# Designing a minibinder against UDP-N-acetyl-D-mannosamine dehydrogenase

The target is UDP-N-acetyl-D-mannosamine dehydrogenase from Pseudogracilibacillus auburnensis.

Target sequence: MPTHVLKRIRDIMREHNIKDISKVGLYGLTYKENVDDTRESPTLQILERMDEHLAFGVKVFDPFVKERIVDHQFKNFEDFINEIEILVIMVGHDHIKNNMELIKDKFILDTRNICTFEGTYKL

Starting binder sequence: NNNDEDEDAEDRRLRRRLRRILRRLRAVVRAMGARGLGTPEEMARYRNFLRRGEEALASPGEYDWEWPVFMGEDELSQALAIYRAYRRAQ

Modelled complex:
């Protein structure tokens, strides 16, 4: 799963001529929805793979994880969204389901199949 | 089989390309450092990429070389842009 997610991100970046990895944001740091538990986090595995492949600078946000546990982790969702062009949804918190209007203009890799509008990328 | 040979050749080509990127980036970063160009954060990032790139090339095993080449092209492009802007202003 981590390797496949990385490949999908690179494909989307190339398709849209986005060369700066810092325009990519990973939403969600937890194992499951609506908790703050980061044990066995798929996103932490993705970040480890990105580091191994020299893909530094990706941004991260999770509304339930208040403690900074990774580089480039945002505290404010709107600041996070305004800084990225590609959004990777790793966790389907109710928070993002309630903020669909704020993400519609991004290139979206929806790994949880939670977006209610068309045009998102899937795994 | 032919697919394995093609993948091996592609890996060798990508590794050669990364080596060229690292060589060029090292030269530009050295020139930038000598002239006080780049923020401390930018320079640390370039130097880290150089170190990690050399480590990756020295390591055996399965690796998606398209990623570090993709990232290295951007790093080099950014560094060159800073240096070329400096040269034009001289």
């Amino acid at each position: 799963m981590p390797t496949h997610v990385l490949k999908r991100i690179r494909d989307i970046m190339r398709e849209h001529n986005i060369k700066d990895i810092s325009k990519v944001g990973l939403y969600g740091l937890t194992y499951k929805e609506n908790v703050d538990d980061t044990r066995e986090s798929p996103t932490l595995q993705i970040l480890e793979r990105m580091d191994e492949h020299l893909a530094f600078g990706v941004k991260v946000f999770d509304p339930f994880v208040k403690e900074r546990i990774v580089d480039h982790q945002f505290k404010n969702f709107e600041d996070f969204i305004n800084e990225i062009e590609i959004l990777v949804i790793m966790v389907g918190h109710d928070h993002i389901k309630n903020n669909m209007e704020l993400i519609k203009d991004k290139f979206i890799l929806d790994t949880r199949n939670i977006c209610t509008f068309e045009g998102t990328y899937k795994l | 089989n032919n697919n394995d040979e093609d993948e091996d050749a592609e890996d060798r080509r990508l590794r050669r390309r990364l080596r060229r990127i690292l060589r060029r980036l090292r030269a530009v970063v050295r020139a930038m450092g000598a002239r006080g160009l780049g923020t401390p954060e930018e320079m640390a990032r370039y130097r880290n990429f150089l170190r990690r790139g050399e480590e990756a090339l020295a390591s055996p095993g399965e690796y998606d070389w398209e990623w570090p080449v993709f990232m290295g092209e951007d790093e080099l492009s950014q560094a060159l842009a800073i240096y070329r802007a400096y040269r034009r202003a001289q």

Every structure and outcome here is a computed prediction about the interface, and none is a laboratory measurement.

## Variant 1: Asp64Lys + Glu66Trp + Pro68Leu + Asp74Tyr

With these four binder edits, computed binding goes down sharply, and the starting design remains the incumbent, the best so far. Asp64, in a binder loop, forms a salt bridge with the target's Arg10, while Glu66, in the binder's third helix, pairs with both Arg10 and Arg14. Lys64 and Trp66 pack against the target but give up these bridges.

Leu68 adds contact with target His53, and Tyr74 hydrogen-bonds to target Asp20, yet the gains fall short. Losing the acids beside the arginines is a likely cause, though no edit is tested separately.

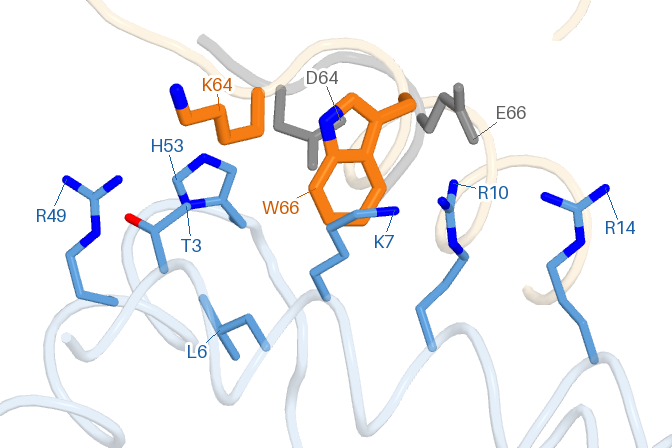
Glu66Trp and Asp64Lys near target Lys7, Arg10, Arg14 and His53, with old side chains in gray, new ones in orange and target residues in blue. Each close-up shows one of several predicted models, with close polar atoms joined by dashes; some don't hold up in repeat predictions, and the text doesn't count them.

## Variant 2: Phe49Val + Tyr63Asn + Glu66Asp + Met71Val

This variant scores far below the incumbent. The prediction cannot place it reliably on the target, so only the old contacts can be read. Binder Phe49 lies against target Leu54 and Phe56, Tyr63 against Glu52 and His53, and Met71 against Ile21 and Ala55. Shrinking all three, while shortening the acid at 66, plausibly removes too much packing at once.

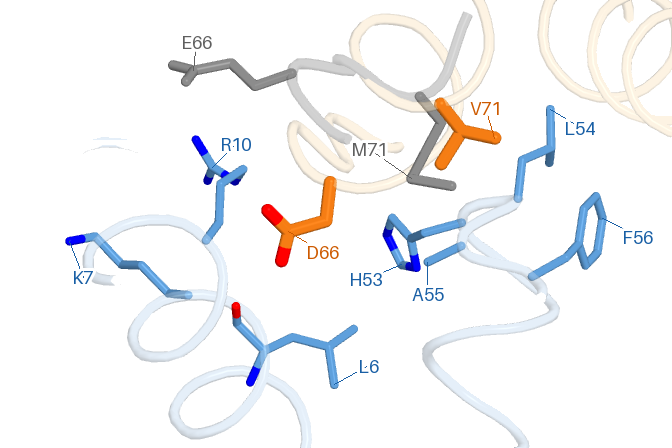
Met71Val and Glu66Asp, overlaid on the incumbent's pose, with target Arg10, Leu54, Ala55 and Phe56.

## Variant 3: Phe70Leu

Phe70Leu is expected to enhance affinity, and the variant becomes the incumbent. In the binder's third helix, Phe70 rests on target Met13, whereas Leu70 only grazes Met13 and Arg10. Meanwhile, binder Trp67 gains contact with target Ile9 and Met13. The smaller side chain may let its neighbour settle more closely against the target helix.

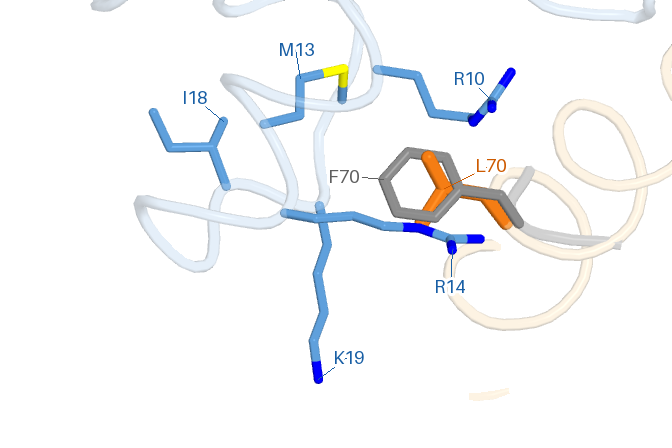
Phe70Leu beside target Arg10, Met13 and Arg14.

## Variant 4: Arg15Gln

The edit is predicted to be harmless but no help, so the incumbent stays. Position 15, in the binder's first helix, has no lasting contact with the target as either residue. Elsewhere, binder Phe49 gains contact with target Phe56 and binder Tyr63 loses a hydrogen bond to the backbone of target Glu52, with no evident net effect.

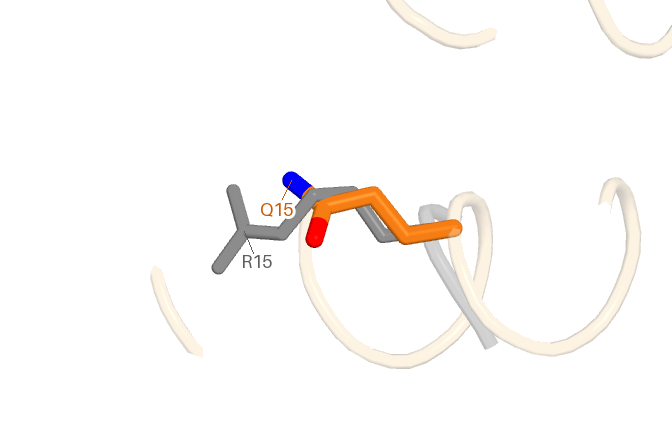
Arg15Gln, with no target residue near enough to draw.

## Variant 5: Asn48Trp

Computed binding goes down with Asn48Trp, and the edit is dropped. Asn48, in the binder's second helix, only brushes target Phe56, while Trp48 packs on target Leu54. Contact with Phe56 is also rearranged, as binder Arg52 loses it and binder Met71 gains it. The bulky ring may disturb a hydrophobic patch that is already well covered.

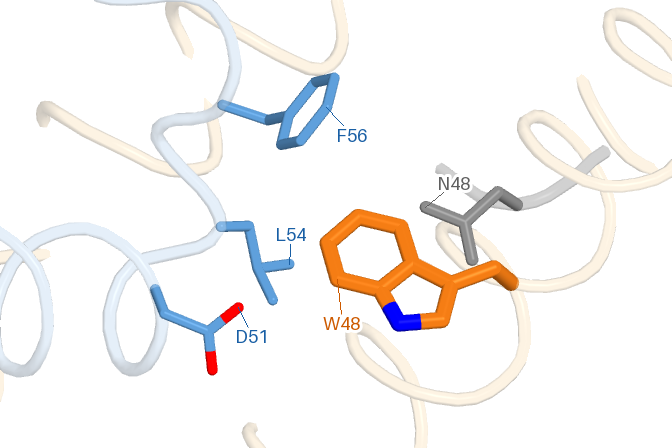
Asn48Trp near target Asp51, Leu54 and Phe56.

## Variant 6: Trp67Asn

This edit is expected to hurt badly and is not kept. Binder Trp67 fills a largely hydrophobic pocket lined by the target's Leu6, Ile9, Arg10, Met13, Ile21, Met50, His53 and Ala55. With Asn67, no dependable binding arrangement emerges. A small polar amide presumably cannot fill that space, and because the edit stands alone, it marks position 67 as an anchor.

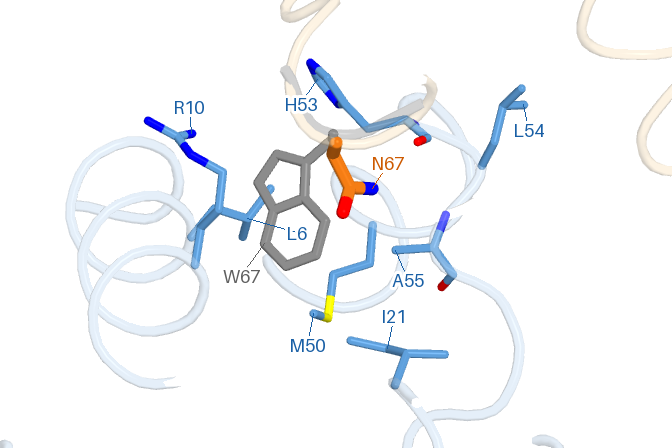
Trp67Asn, overlaid on the incumbent's pose, among target Leu6, Arg10, Ile21, Met50, His53 and Ala55.

## Variant 7: Glu7Gln

Computed binding is essentially unchanged, and the incumbent stands. Neither Glu7 nor Gln7, in the binder's first helix, holds a contact with the target, so removing this charge breaks no pairing across the interface.

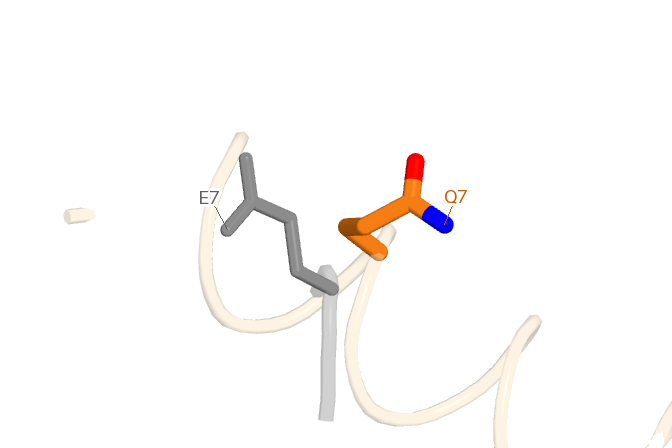
Glu7Gln, with no target residue close enough to show.

## Variant 8: Trp67Phe + Pro68Val

The pair scores above the incumbent and replaces it. Binder Phe67 keeps most of the pocket, touching target Leu6, Ile9, Arg10, Ile21, His53 and Ala55, though no longer Met13 or Met50. Where binder Pro68 touches target Leu54, Val68 packs on His53. Binder Asp64 also gains packing on target Arg10.

A smaller aromatic ring can thus serve as the anchor, and valine restores a backbone amide hydrogen that proline lacks. Either edit, or both, could account for the gain.

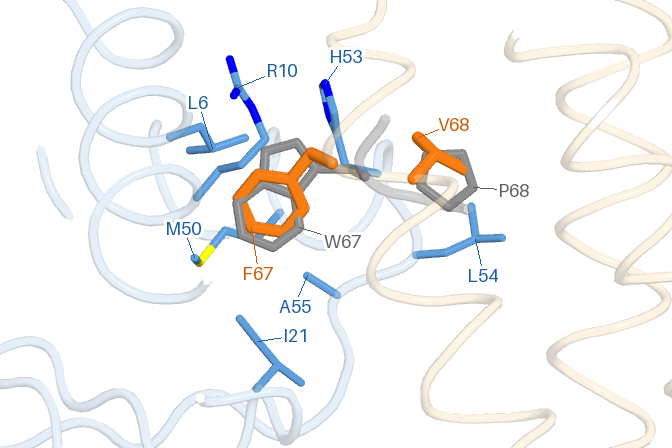
Trp67Phe and Pro68Val with target Leu6, Arg10, Ile21, His53, Leu54 and Ala55.

## Variant 9: Glu66Asp

This variant scores level with the incumbent and is not adopted. At this stage binder Glu66 forms a salt bridge only with target Arg10. The shorter Asp66 pairs with both Arg10 and Arg14, and adds a hydrogen bond to Arg14 involving the backbone. Binder Glu73 also bridges to Arg14. The extra polar contacts bring no clear predicted gain, perhaps because water competes well for such charged groups.

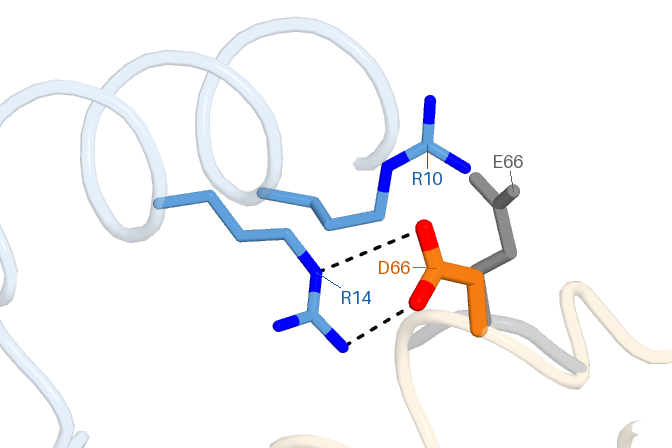
Glu66Asp beside target Arg10 and Arg14.

## Variant 10: Leu70Phe

Restoring phenylalanine is expected to reduce affinity greatly, so Leu70 stays. Both side chains pack on target Met13, and the visible losses lie elsewhere. Binder Tyr63 leaves target Glu52 and His53, and binder Asp64 stops packing on Arg10. The larger ring may prop the binder away from the target. Leucine is now favored at 70 with either tryptophan or phenylalanine at 67.

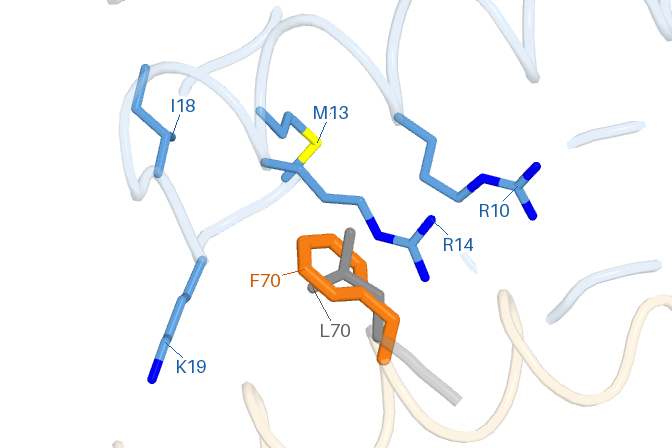
Leu70Phe near target Arg10, Met13 and Arg14.

## Variant 11: Asp8Glu + Gly38Ala + Gly61Met + Glu66Asp

Computed binding goes up, and all four edits pass into the new incumbent. Binder positions 8 and 38 make no sustained target contact before or after. Met61 puts a side chain where the binder loop had none and packs on target Glu52, which binder Tyr63 releases. Asp66 again engages both target Arg10 and Arg14.

Since Glu66Asp alone makes little difference, the new packing at 61 is a reasonable explanation. It is not isolated, however, and the distant edits could contribute through the binder's fold.

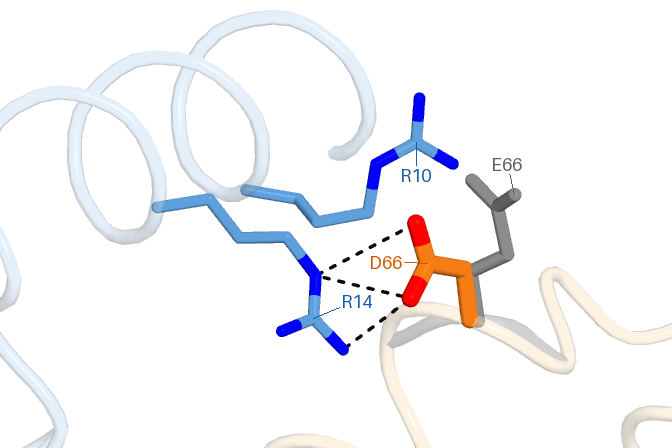
Glu66Asp with target Arg10 and Arg14.

## Variant 12: Gly33Ala + Arg84Asn

These edits are predicted to be neutral and are not carried forward. Position 33 lies in the binder's first helix and position 84 in its third, and neither engages the target in either form. Alanine generally suits a helix better than glycine, but no benefit shows here.

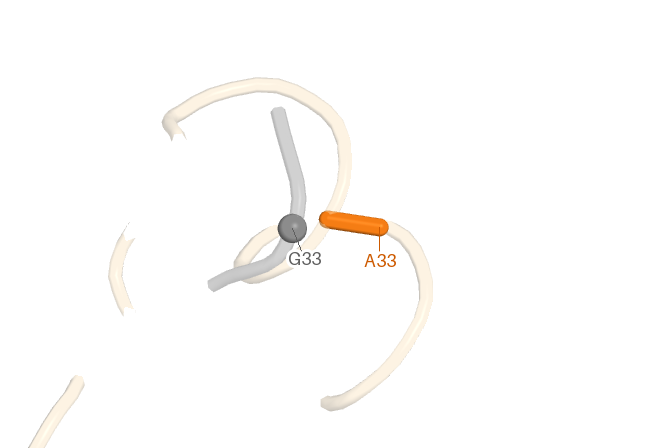
Gly33Ala, with no target residue within drawing range.

## Variant 13: Asn48Lys + Met61Leu + Tyr63Arg + Phe67Tyr

The combination is predicted to be very harmful, and the incumbent holds. Three of the new binder residues look adequate: Lys48 packs on target Phe56, Leu61 keeps contact with Glu52, and Arg63 stays on His53 while hydrogen-bonding to the Glu52 backbone.

Binder Tyr67, however, loses the contacts that Phe67 makes with target Ile21 and Ala55. Its hydroxyl may be unwelcome in the hydrophobic pocket. Binder Arg52 also slips off target Leu54, and Asp64 and Asp66 lose some of their hold on the target arginines, so blame cannot be fixed on one edit.

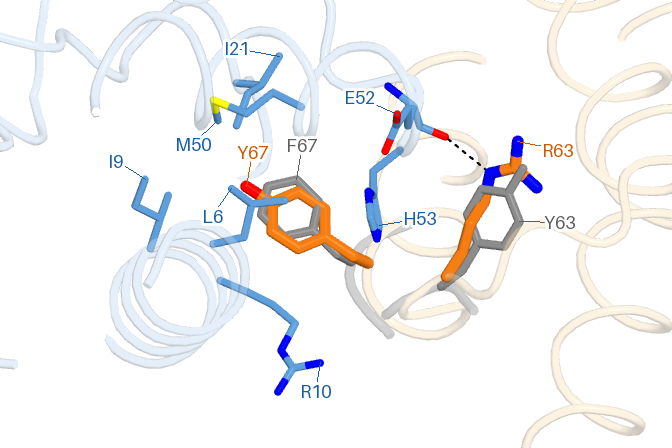
Phe67Tyr and Tyr63Arg with target Leu6, Arg10, Ile21, Glu52 and His53.

## Variant 14: Phe49Met + Arg52Trp + Met61Leu + Asp74Asn

Computed binding drops steeply, and the variant is set aside. Binder Met49 keeps the contacts of Phe49 with target Leu54 and Phe56. Trp52 covers the same patch and reaches target Glu52, but forfeits the salt bridge and hydrogen bond that binder Arg52 makes with target Asp51. Leu61 loses touch with the target.

Asn74 removes a negative charge near target Asp20 and hydrogen-bonds to the Lys19 backbone, without rescuing the variant. The lost pairing with Asp51 is a leading suspect among these changes.

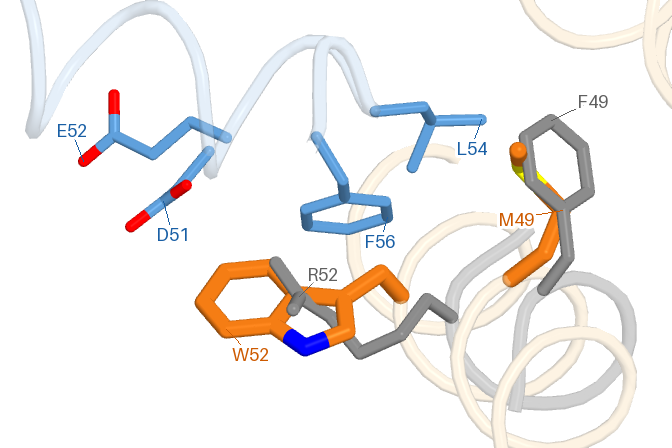
Arg52Trp and Phe49Met against target Asp51, Glu52, Leu54 and Phe56.

## Variant 15: Asn3Leu

Asn3Leu is expected neither to help nor to hurt, leaving the incumbent in place. Near the start of the binder's first helix, neither side chain keeps contact with the target, so the added hydrophobic surface finds no partner there.

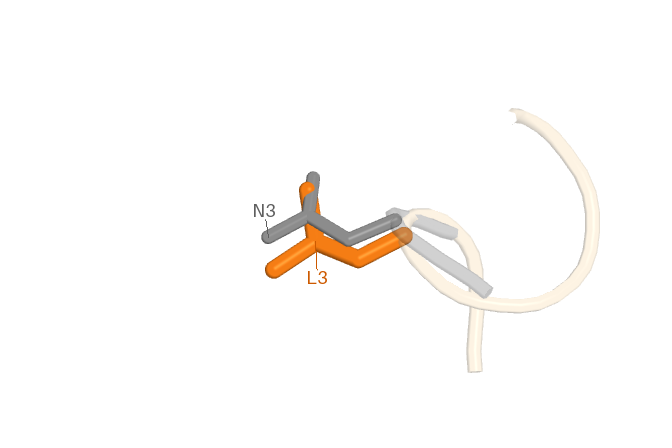
Asn3Leu, with no target residue nearby to draw.

## Variant 16: Ala56Asp + Phe67Tyr + Leu70Phe + Glu73Asp

This set scores far below the incumbent and is discarded. Its position on the target is too uncertain to give new contacts. In the incumbent, binder Ala56 lightly touches target Leu54, Phe67 fills the pocket, Leu70 lies on Met13 and Arg14, and Glu73 bridges to Arg14.

Leu70Phe is already predicted to be harmful on its own. A hydroxyl in the pocket, a charge beside Leu54 and a shorter acid at 73 may each add to the cost.

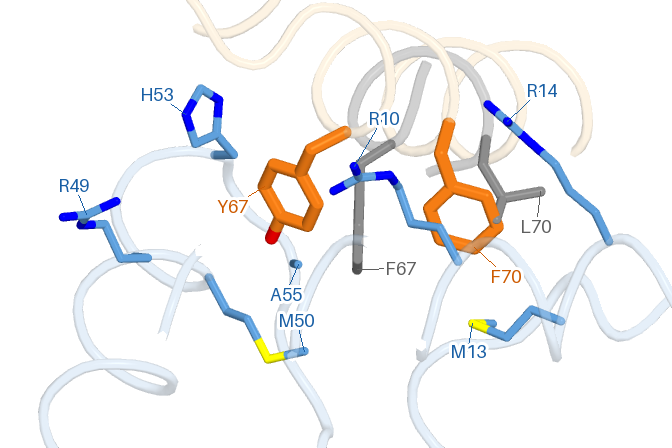
Phe67Tyr and Leu70Phe, with target Arg10, Met13, Arg14, His53 and Ala55.

## Variant 17: Tyr63Thr + Asp64Trp + Asp66Gln + Asp74Phe

These edits are expected to reduce affinity severely, and none is kept. Binder Thr63 loses the contact of Tyr63 with target His53. Trp64 spreads over target Thr3, Leu6, Lys7 and His53 but gives up the Arg10 salt bridge, while neutral Gln66 only skims Arg10 and Arg14. Phe74 packs on target Lys19 and Asp20.

The binder's hydrophobic contacts suffer too, as Phe67 leaves target Ile21 and Leu70 leaves Met13. As in variant 1, added bulk seems a poor substitute for acids facing the arginines.

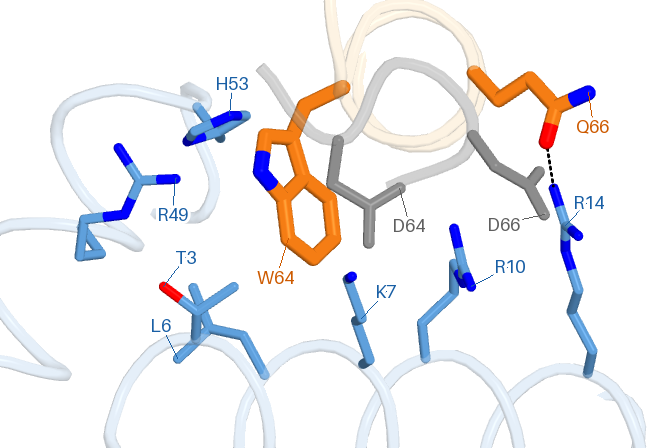
Asp64Trp and Asp66Gln near target Thr3, Leu6, Lys7, Arg10, Arg14 and His53.

## Variant 18: Asn3Leu + Glu7Gln

Together these edits leave computed binding about where it is, as each does alone, and the incumbent stays. Both lie in the binder's first helix, with no persistent target contact before or after.

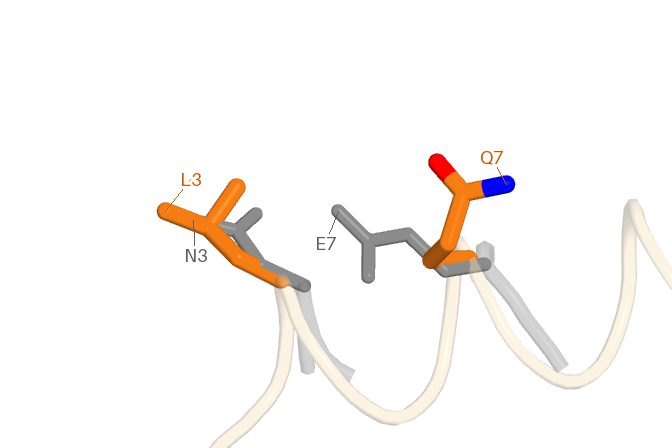
Asn3Leu and Glu7Gln, with no target residue close enough to appear.

## Variant 19: Met61His

The variant scores about the same as the incumbent, so Met61 is retained. Binder His61 replaces the packing on target Glu52 with a hydrogen bond to it, and binder Tyr63 regains contact with that residue. This loop position appears to accept either way of engaging Glu52.

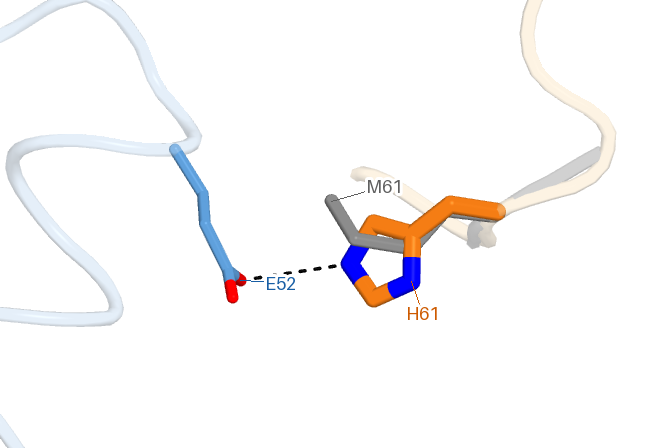
Met61His beside target Glu52.

## The best design and what the target favors

The overall best is variant 11, which carries Asp8Glu + Gly38Ala + Gly61Met + Glu66Asp + Trp67Phe + Pro68Val + Phe70Leu relative to the start. It scores far above the starting design, and its interface is predicted with confidence.

Final binder sequence: NNNDEDEEAEDRRLRRRLRRILRRLRAVVRAMGARGLATPEEMARYRNFLRRGEEALASPMEYDWDFVVLMGEDELSQALAIYRAYRRAQ

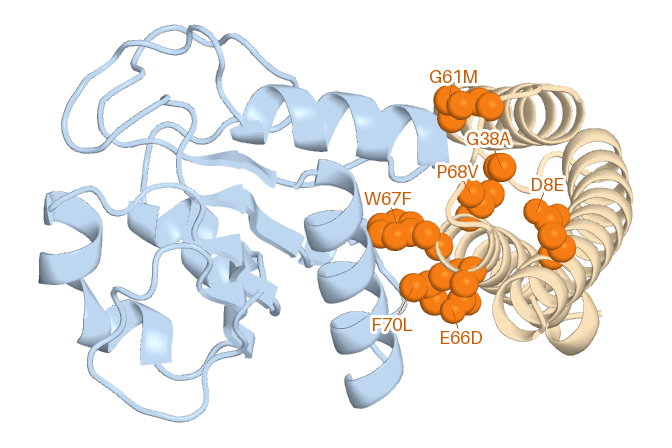
The whole final complex, with the target in pale blue, the binder in pale orange and side chains that differ from the start as orange spheres.

The predictions favor an aromatic anchor at binder position 67, in the pocket formed by target Leu6, Arg10, Ile21, His53 and Ala55. Phenylalanine, paired with Val68, does best, and tryptophan is workable. Asparagine is strongly disfavored, while tyrosine appears only in poorly scoring combinations. At binder position 70, against target Met13, leucine is clearly preferred to phenylalanine.

Around this core, the predictions favor complementary charges. Binder Asp64, either acid at 66, and Glu73 face the target's Arg10 and Arg14, while binder Arg52 pairs with target Asp51. Variants that surrender the charges at 64 and 66, or at 52, all score far lower, although each carries other edits too. Binder Asp74 sits near a like charge on target Asp20, but no variant that replaces it improves.

The favored design also covers the target's stretch from Glu52 to Phe56. Binder Phe49 and Arg52 lie on Leu54 and Phe56, Met71 on Leu54, Ala55 and nearby Ile21, Tyr63 and Val68 on His53, and methionine at 61 on Glu52, where histidine does about as well. Edits confined to positions away from the interface change little. The predictions favor keeping the anchor and its surrounding salt bridges, and avoiding large rings at 48 and 70 or the shrinking of several packing residues at once.